# Swaps in an antibody Fv designed against SpoIIID

Target, the sporulation transcriptional regulator SpoIIID: MNDYIVERVLEISEHVIKTESTVRKVSEMFGVSKSTVHKDLTERLPNINKELAEKVKTILEKNKKERHIRGGIATKNKYLQPKN

Starting Fv: VH: EVQLLESGGGLVQPGGSLRLSCAASGFTINKYGMSWVRQAPGKGLEWVSSISDDGDKIYYADSVKGRFTISRDNSKNTLYLQMNSLRAEDTAVYYCARSPWGGPGPPLDFDVWGQGTTVTVSS VL: QAVLTQPASLSASPGASASLTCTLRSGTDVYDVIVYWYQQKPGSPPQYLLRYSSDSNKQQGSGVPSRFSGSKDASANAGILLISGLQSEDEADYYCMIRRVRTTVFGGGTKLTVL

Predicted starting complex, target first:
Amino acid sequence: MNDYIVERVLEISEHVIKTESTVRKVSEMFGVSKSTVHKDLTERLPNINKELAEKVKTILEKNKKERHIRGGIATKNKYLQPKN
Amino acid sequence: EVQLLESGGGLVQPGGSLRLSCAASGFTINKYGMSWVRQAPGKGLEWVSSISDDGDKIYYADSVKGRFTISRDNSKNTLYLQMNSLRAEDTAVYYCARSPWGGPGPPLDFDVWGQGTTVTVSS
Amino acid sequence: QAVLTQPASLSASPGASASLTCTLRSGTDVYDVIVYWYQQKPGSPPQYLLRYSSDSNKQQGSGVPSRFSGSKDASANAGILLISGLQSEDEADYYCMIRRVRTTVFGGGTKLTVL
Repeated sequence: MNDYIVERVLEISEHVIKTESTVRKVSEMFGVSKSTVHKDLTERLPNINKELAEKVKTILEKNKKERHIRGGIATKNKYLQPKN
Repeated sequence: EVQLLESGGGLVQPGGSLRLSCAASGFTINKYGMSWVRQAPGKGLEWVSSISDDGDKIYYADSVKGRFTISRDNSKNTLYLQMNSLRAEDTAVYYCARSPWGGPGPPLDFDVWGQGTTVTVSS
Repeated sequence: QAVLTQPASLSASPGASASLTCTLRSGTDVYDVIVYWYQQKPGSPPQYLLRYSSDSNKQQGSGVPSRFSGSKDASANAGILLISGLQSEDEADYYCMIRRVRTTVFGGGTKLTVL
């Protein structure tokens, strides 16, 4: 796994942990496809740092649950709160 | 209407300094990532620097790192680029650009651009 | 070796289609990135056209006609901007762009001539 991919995975994971952003929002923010973000967080991150991988896994599961229950409104409001 | 207006360009000798300003109107910059993108005469676009909405994340192209400093003054709704140790290859039109929400890393979808201000570095 | 390579020029007739390529340097897979496209007319700043990751993950810029579309060519490791039904106002420079973690990179641009 080259240095670019390691750096990308760590930057994405740090952002997810700090902001609890969805895969879709991370994809938009980082210019990385949704499938690649998902692979980075679920397959690549555990091979780089298992402690970060467990934190991210919890957040991804929480975001998936909130999407099913609230249609994504809660996650969108936490993540996207534009100010006038 | 949403607008960005750059100023502060001009003619400067190599090794000199300039400070560019980008005044925003019709929106508040504190909600957006802001960037500088330049274009040398007859050449393509080159990203220069970006700053997040809260100013916490700042990024530079390798060609300007250590010489240029991006900053924002949200109370004046203005973005700045301090350019030091200018070189001939810095000659370009400098555009200010906005992107939706600042995040980690340079932004990608520049949805509002200024008209540009011209910097010429020549003896 | 440039991170993104675009042909310097391309010509096509009014009403035809133009396919503008943006080839990524070895080491970056086009399927890993979202490719952003910009149009620049002479004397004007660039304007955001669209971004493309996949058919289910793409975005048209505000006010950009649907005749502009994005795609990817895996075998060429390239992003593609397709402009169908070419009009004279489509004559412009076209830039692709991707993000590399802490930097953003434009292609060299393609000058599209409509004749």

The site centered on two target patches: a helix bearing Y4, E7, R8 and E11, and the stretch from S27 to T36, which includes the G31 to S33 loop. Light-chain CDR-L3 met the helix and F30, CDR-L1 lay along the loop, and the heavy chain reached H15, K18, F30 and the C-terminal tail.

All structures and outcomes here were predicted rather than measured, so real binding may differ. Antibody residues are marked heavy-chain or light-chain and numbered sequentially along each chain. Each mutant was built on and compared with the current lead, initially the starting Fv.

## Light-chain D to N at position 32 and N to Q at position 57

These conservative swaps left predicted binding about the same. In CDR-L1, light-chain N32 kept the hydrogen bonds to target T36 and the S33 backbone, so neither appeared to need a negative charge. In CDR-L2, the longer light-chain Q57 added hydrogen bonds to target S27 and the K34 backbone, without net benefit. Neither swap was kept.

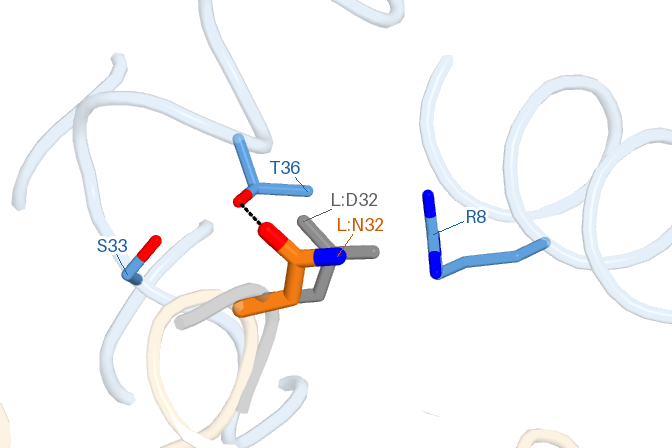
Light-chain D to N at position 32, with the old side chain gray, the new one orange, and target R8, S33 and T36 blue. Each close-up shows one of several predicted models, with close polar atoms joined by dashes; the text goes by what most predictions agree on, which may be fewer bonds.

## Heavy-chain K to R at position 31 and light-chain V to S at position 33

This mutant was predicted to bind worse and was dropped. Heavy-chain K31 in CDR-H1 had rested against target K83, while light-chain V33 had grazed the target's G31 to S33 loop. The new complex could not be placed reliably, leaving the cause unclear.

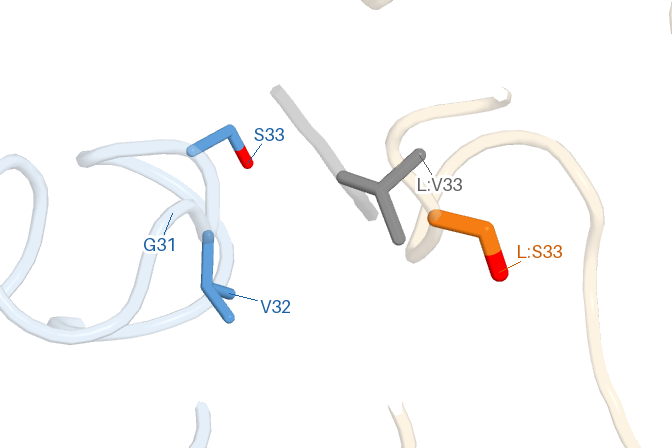
Light-chain V to S at position 33, with target G31, V32 and S33.

## Heavy-chain P to G at position 104, light-chain N to I at position 57 and light-chain V to A at position 101

The combination came out behind in the prediction and was discarded. Heavy-chain P104 had touched target H15, light-chain N57 had met target K34, and light-chain V101 had nestled among target Y4, E7, R8 and E11. No dependable structure emerged. Glycine and alanine offer less packing surface, which may have mattered, but no swap could be singled out.

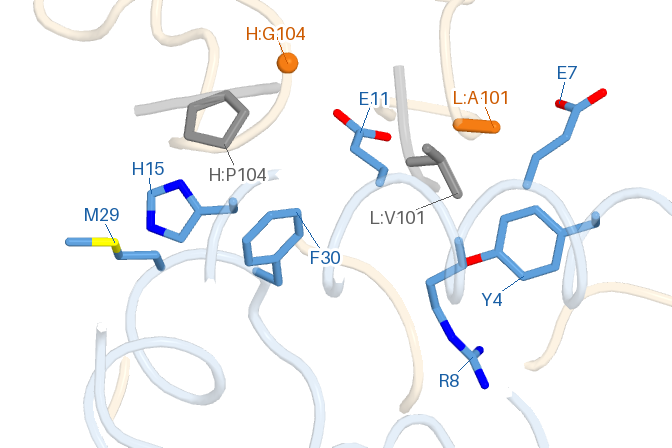
Light-chain V to A at position 101 and heavy-chain P to G at position 104, with target residues including Y4, E11 and H15.

## Light-chain R to W at position 51 and R to N at position 102

Replacing both arginines was expected to reduce affinity, so the current lead stood. Light-chain R102 in CDR-L3 had formed salt bridges with target E7 and E11, and light-chain R51 in the framework had sat near target E28. Lost charge complementarity was a plausible cause, though the mutant's binding geometry was uncertain.

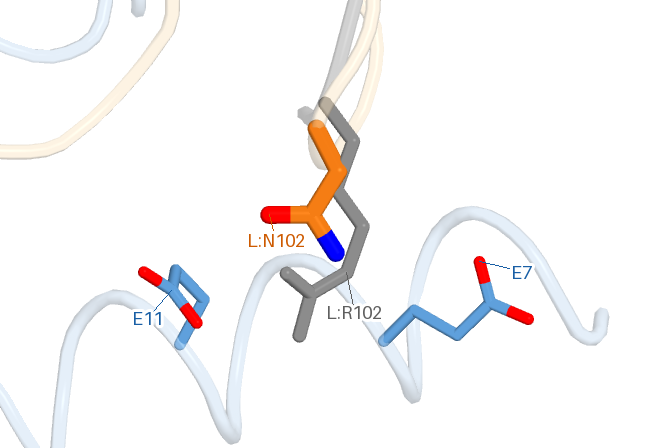
Light-chain R to N at position 102, with target E7 and E11.

## Heavy-chain G to M at position 103, heavy-chain P to L at position 104 and light-chain R to L at position 100

These hydrophobic swaps came out about level in the prediction and were not kept. The new CDR-H3 side chains only brushed the target, while light-chain L100 lay against target Y4 as arginine had.

The Fv shifted, gaining a salt bridge from heavy-chain K57 to target E14 and more packing on target F30. Light-chain Y31 and D32 lost their hydrogen bonds to the target, so gains and losses may have canceled.

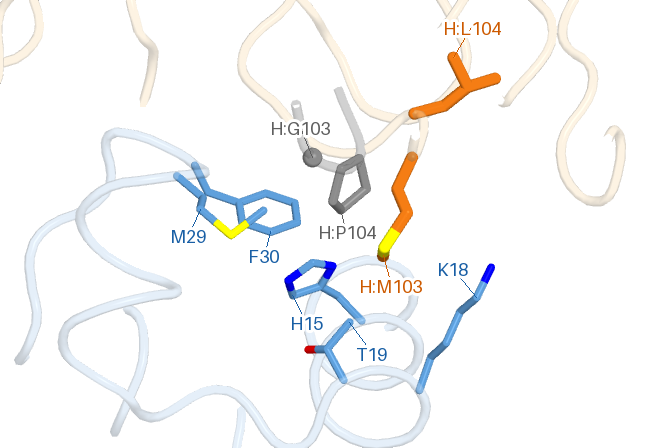
Heavy-chain P to L at position 104 and G to M at position 103, with target H15, K18, T19, M29 and F30.

## Heavy-chain G to P at position 102

This CDR-H3 swap was computed to be favorable, and the mutant became the current lead. Neither residue made a lasting contact with the target, but the Fv settled differently. Heavy-chain P106 met target F30 and light-chain N57 hydrogen bonded to target S27, while heavy-chain P104 left target H15. Proline restricts a backbone that glycine leaves flexible, so the benefit may have come from loop shape.

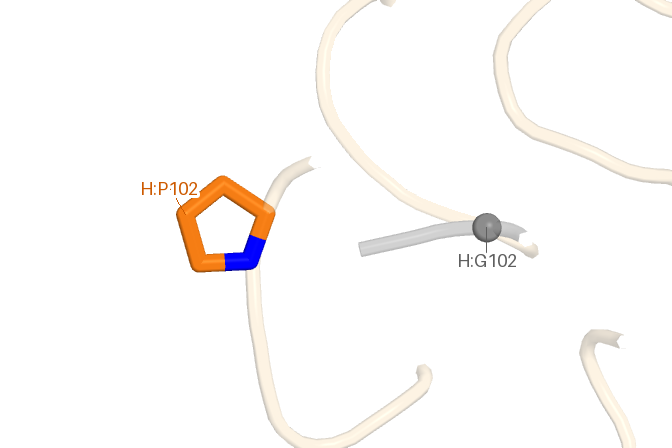
Heavy-chain G to P at position 102, with the earlier Fv overlaid on the new pose and no target residue close enough to draw.

## Light-chain R to Q at position 99

With this CDR-L3 swap, the Fv was predicted to bind much more weakly, and arginine stayed. Light-chain R99 had lain against target F30 and hydrogen bonded to the target M29 backbone. The mutant gave no trustworthy arrangement, but glutamine's shorter nonpolar stem and polar tip may have suited the aromatic ring poorly.

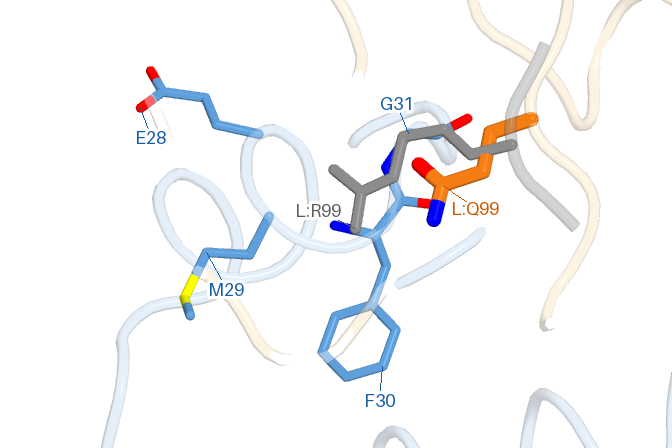
Light-chain R to Q at position 99, with target E28, M29, F30 and G31.

## Light-chain V to W at position 101

Tryptophan here was computed to be strongly unfavorable and was rejected. Light-chain V101 had fitted against target Y4, E7, R8 and E11 along one helix face. A bulky indole probably lacked room there, although the complex was too uncertain to confirm a clash.

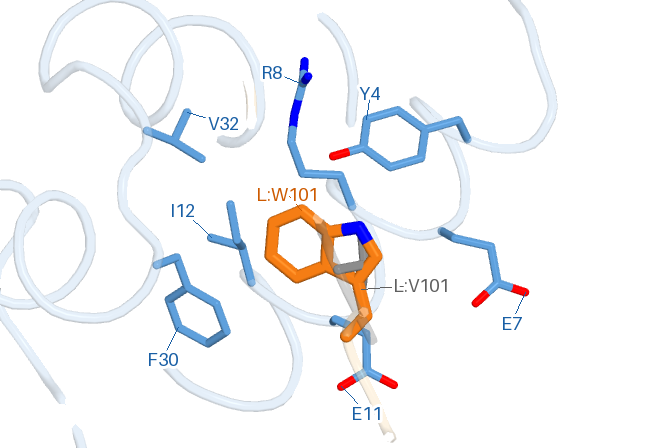
Light-chain V to W at position 101, with target residues including Y4, E7, R8 and E11.

## Heavy-chain D to Q at position 56, heavy-chain G to S at position 105 and light-chain D to E at position 32

This mutant was predicted to bind much more tightly and became the current lead, carrying all three swaps. Light-chain E32 kept the backbone hydrogen bond with target S33 and the packing on T36, but exchanged the T36 hydrogen bond for salt bridges with target R8 and R44. Glutamate's extra methylene plausibly brought the charge within reach of these arginines.

Heavy-chain Q56 in CDR-H2 gave up the salt bridge to target K18, and heavy-chain S105 only skimmed target M29. As the Fv shifted, the contacts gained earlier by heavy-chain P106 and light-chain N57 disappeared. The new salt bridges offered a likely explanation, but the swaps were not separated here.

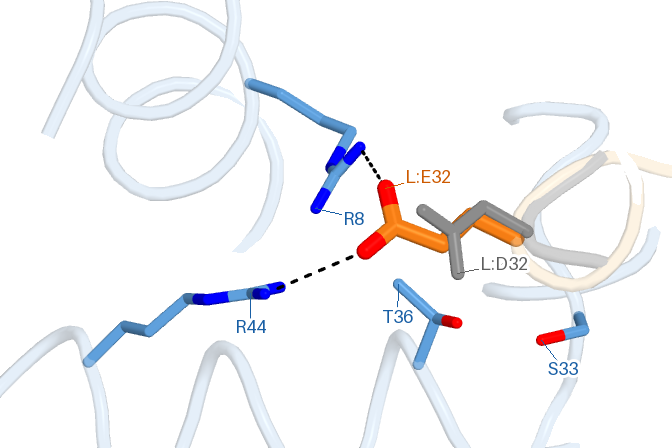
Light-chain D to E at position 32, with target R8, S33, T36 and R44.

## Light-chain I to S at position 34 and R to W at position 99

The pair came out far behind in the prediction and was dropped. Light-chain I34 had covered target G31 and V32 and made a backbone hydrogen bond with G31, whereas serine made only glancing contact. Light-chain W99 lay against target E11 and F30.

The Fv moved and gained heavy-chain contacts, but CDR-L1 lost its hydrogen bonds to target S33 and its salt bridge to target R8. Either swap could have dislodged that loop.

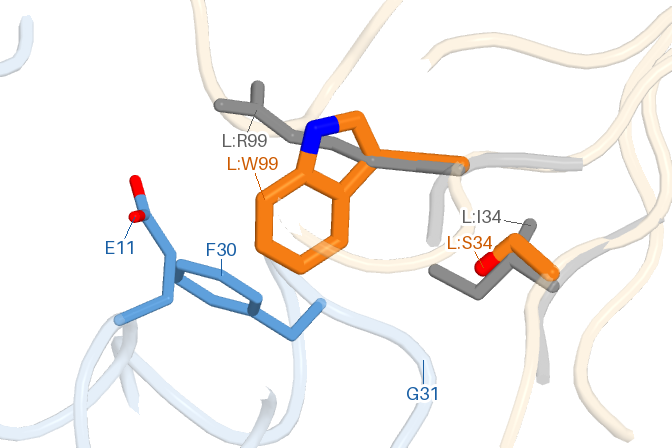
Light-chain R to W at position 99 and I to S at position 34, with target E11, F30 and G31 and the earlier Fv overlaid on the new pose.

## Light-chain V to Y at position 33

This CDR-L1 swap was expected to reduce affinity and was not kept. Valine had hardly engaged the target, while tyrosine formed a hydrogen bond to target Y4. The contacts did not explain the setback.

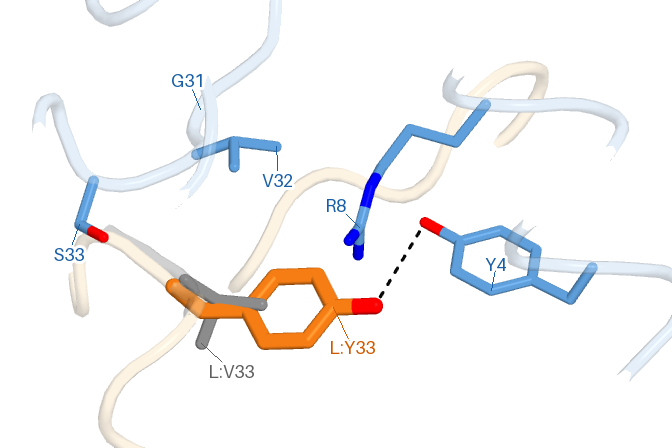
Light-chain V to Y at position 33, with target Y4, R8, G31, V32 and S33.

## Light-chain R to L at position 99

Predicted binding was essentially unchanged with leucine, and the current lead stood. Light-chain L99 lost the hydrogen bond to target M29 but packed against target F30 and G31, while CDR-H3 gained contacts with target M29 and T19. Set beside the glutamine mutant, this suggested that nonpolar contact with target F30 mattered more than charge, though the CDR-H3 gains may also have compensated.

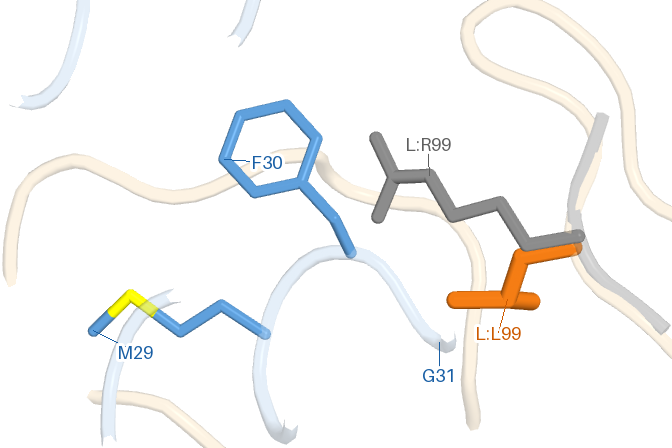
Light-chain R to L at position 99, with target M29, F30 and G31.

## Light-chain G to A at position 27 and E to R at position 32

These CDR-L1 swaps were computed to be highly unfavorable and were discarded. Light-chain G27 had only grazed target N2, while light-chain E32 had paired with target R8 and R44. Reversing that charge probably caused repulsion, but no reliable structure emerged and alanine's share was unknown.

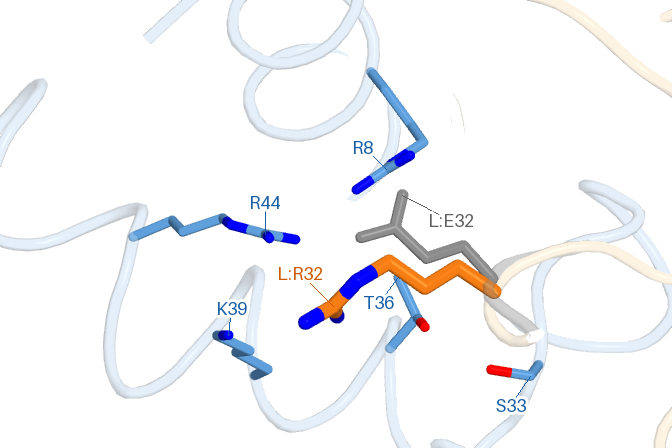
Light-chain E to R at position 32, overlaid on the earlier pose, with target R8, S33, T36, K39 and R44.

## Light-chain E to T at position 32

The threonine mutant was predicted to bind far worse, so glutamate stayed. The Fv shifted, and light-chain T32 retained the backbone bond with target S33 and the packing on T36 but lacked the salt bridges to target R8 and R44. This single swap supported the inference that a long acidic side chain was valuable here.

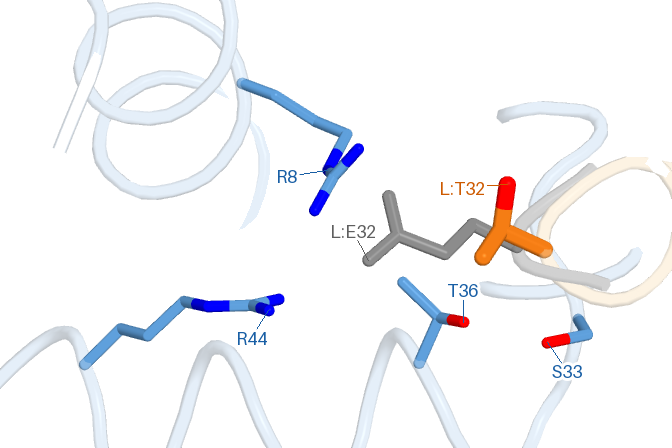
Light-chain E to T at position 32, with target R8, S33, T36 and R44.

## Heavy-chain D to I at position 109 and light-chain N to D at position 57

Together these swaps were expected to enhance affinity, and both entered the current lead. Heavy-chain position 109 in CDR-H3 had no persistent target contact before or after. Light-chain D57 rested against target K34 as asparagine had, and its charge may have complemented the lysine, although no salt bridge appeared.

Elsewhere, light-chain G27 gained a backbone hydrogen bond to target N2, and heavy-chain K57 came near the like-charged target K18. Neither swap could be credited alone.

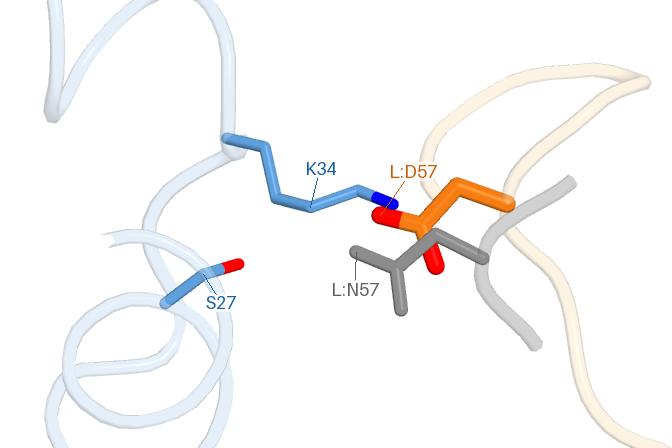
Light-chain N to D at position 57, with target S27 and K34.

## Heavy-chain D to L at position 53

This CDR-H2 swap was computed to be roughly neutral and was not adopted. Neither side chain engaged the target consistently, which may explain the tolerance. Heavy-chain P104 regained contact with target H15 without a clear benefit.

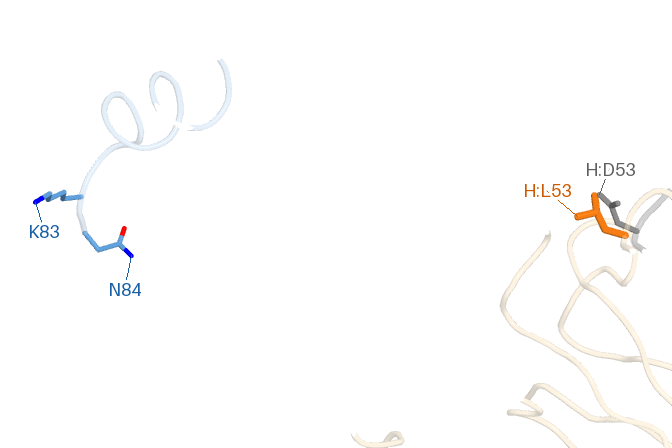
Heavy-chain D to L at position 53, with target K83 and N84.

## Light-chain G to Y at position 27 and E to W at position 32

The aromatic pair was expected to reduce affinity sharply and was rejected. Light-chain G27 had bonded to target N2 through its backbone, and tryptophan could not replace the salt bridges from light-chain E32 to target R8 and R44. With the complex poorly defined, lost charge and added bulk both remained possible causes.

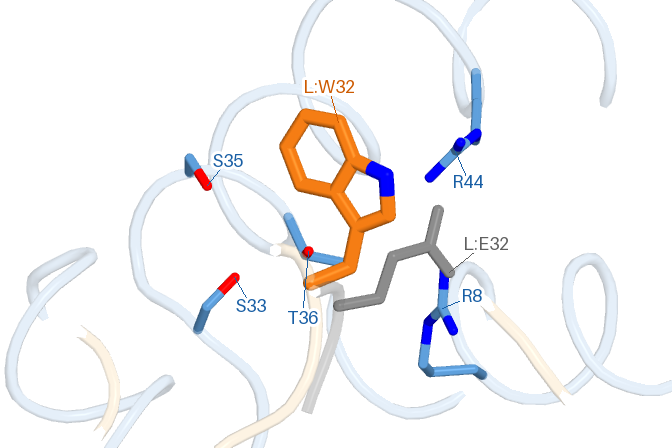
Light-chain E to W at position 32, with target R8, S33, S35, T36 and R44.

## The final design

Best design overall: VH: EVQLLESGGGLVQPGGSLRLSCAASGFTINKYGMSWVRQAPGKGLEWVSSISDDGQKIYYADSVKGRFTISRDNSKNTLYLQMNSLRAEDTAVYYCARSPWPGPSPPLIFDVWGQGTTVTVSS VL: QAVLTQPASLSASPGASASLTCTLRSGTDVYEVIVYWYQQKPGSPPQYLLRYSSDSDKQQGSGVPSRFSGSKDASANAGILLISGLQSEDEADYYCMIRRVRTTVFGGGTKLTVL

It was predicted to bind far better than the starting Fv. Its heavy chain carried D to Q at position 56, G to P at position 102, G to S at position 105 and D to I at position 109. Its light chain carried D to E at position 32 and N to D at position 57, and dominated the confidently modeled interface.

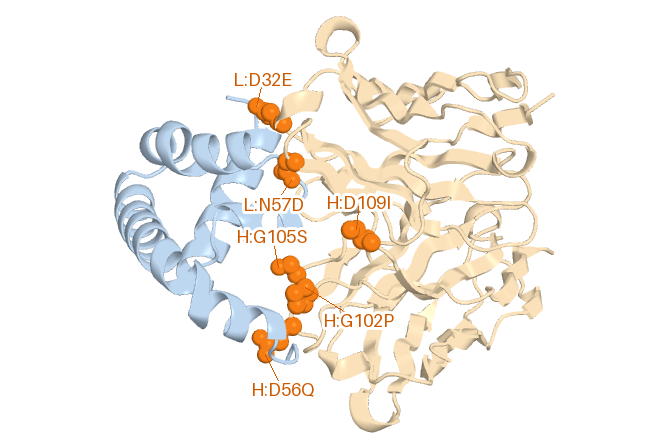
The final complex, with the target pale blue, the Fv pale orange and side chains that differ from the start as orange spheres.

## What SpoIIID wants from a binder

The predictions favored glutamate at light-chain position 32, reaching target R8 and R44, with backbone hydrogen bonds from light-chain Y31, E32 and I34 holding the target's G31 to S33 loop. They also favored a compact valine at light-chain position 101 against the helix, and arginine or leucine at light-chain position 99 against target F30.

Proline at heavy-chain position 102 helped without steady contact. Charge matching by light-chain R51, R102 and D57, near target E28, E11 and K34 respectively, also looked useful, though these positions were changed only alongside others.

The predictions argued against light-chain T32, Y33, Q99 and W101 individually, and against combinations that removed light-chain E32 or I34. Extra contacts alone were a poor guide, especially when CDR-L1 lost its hold on the target loop.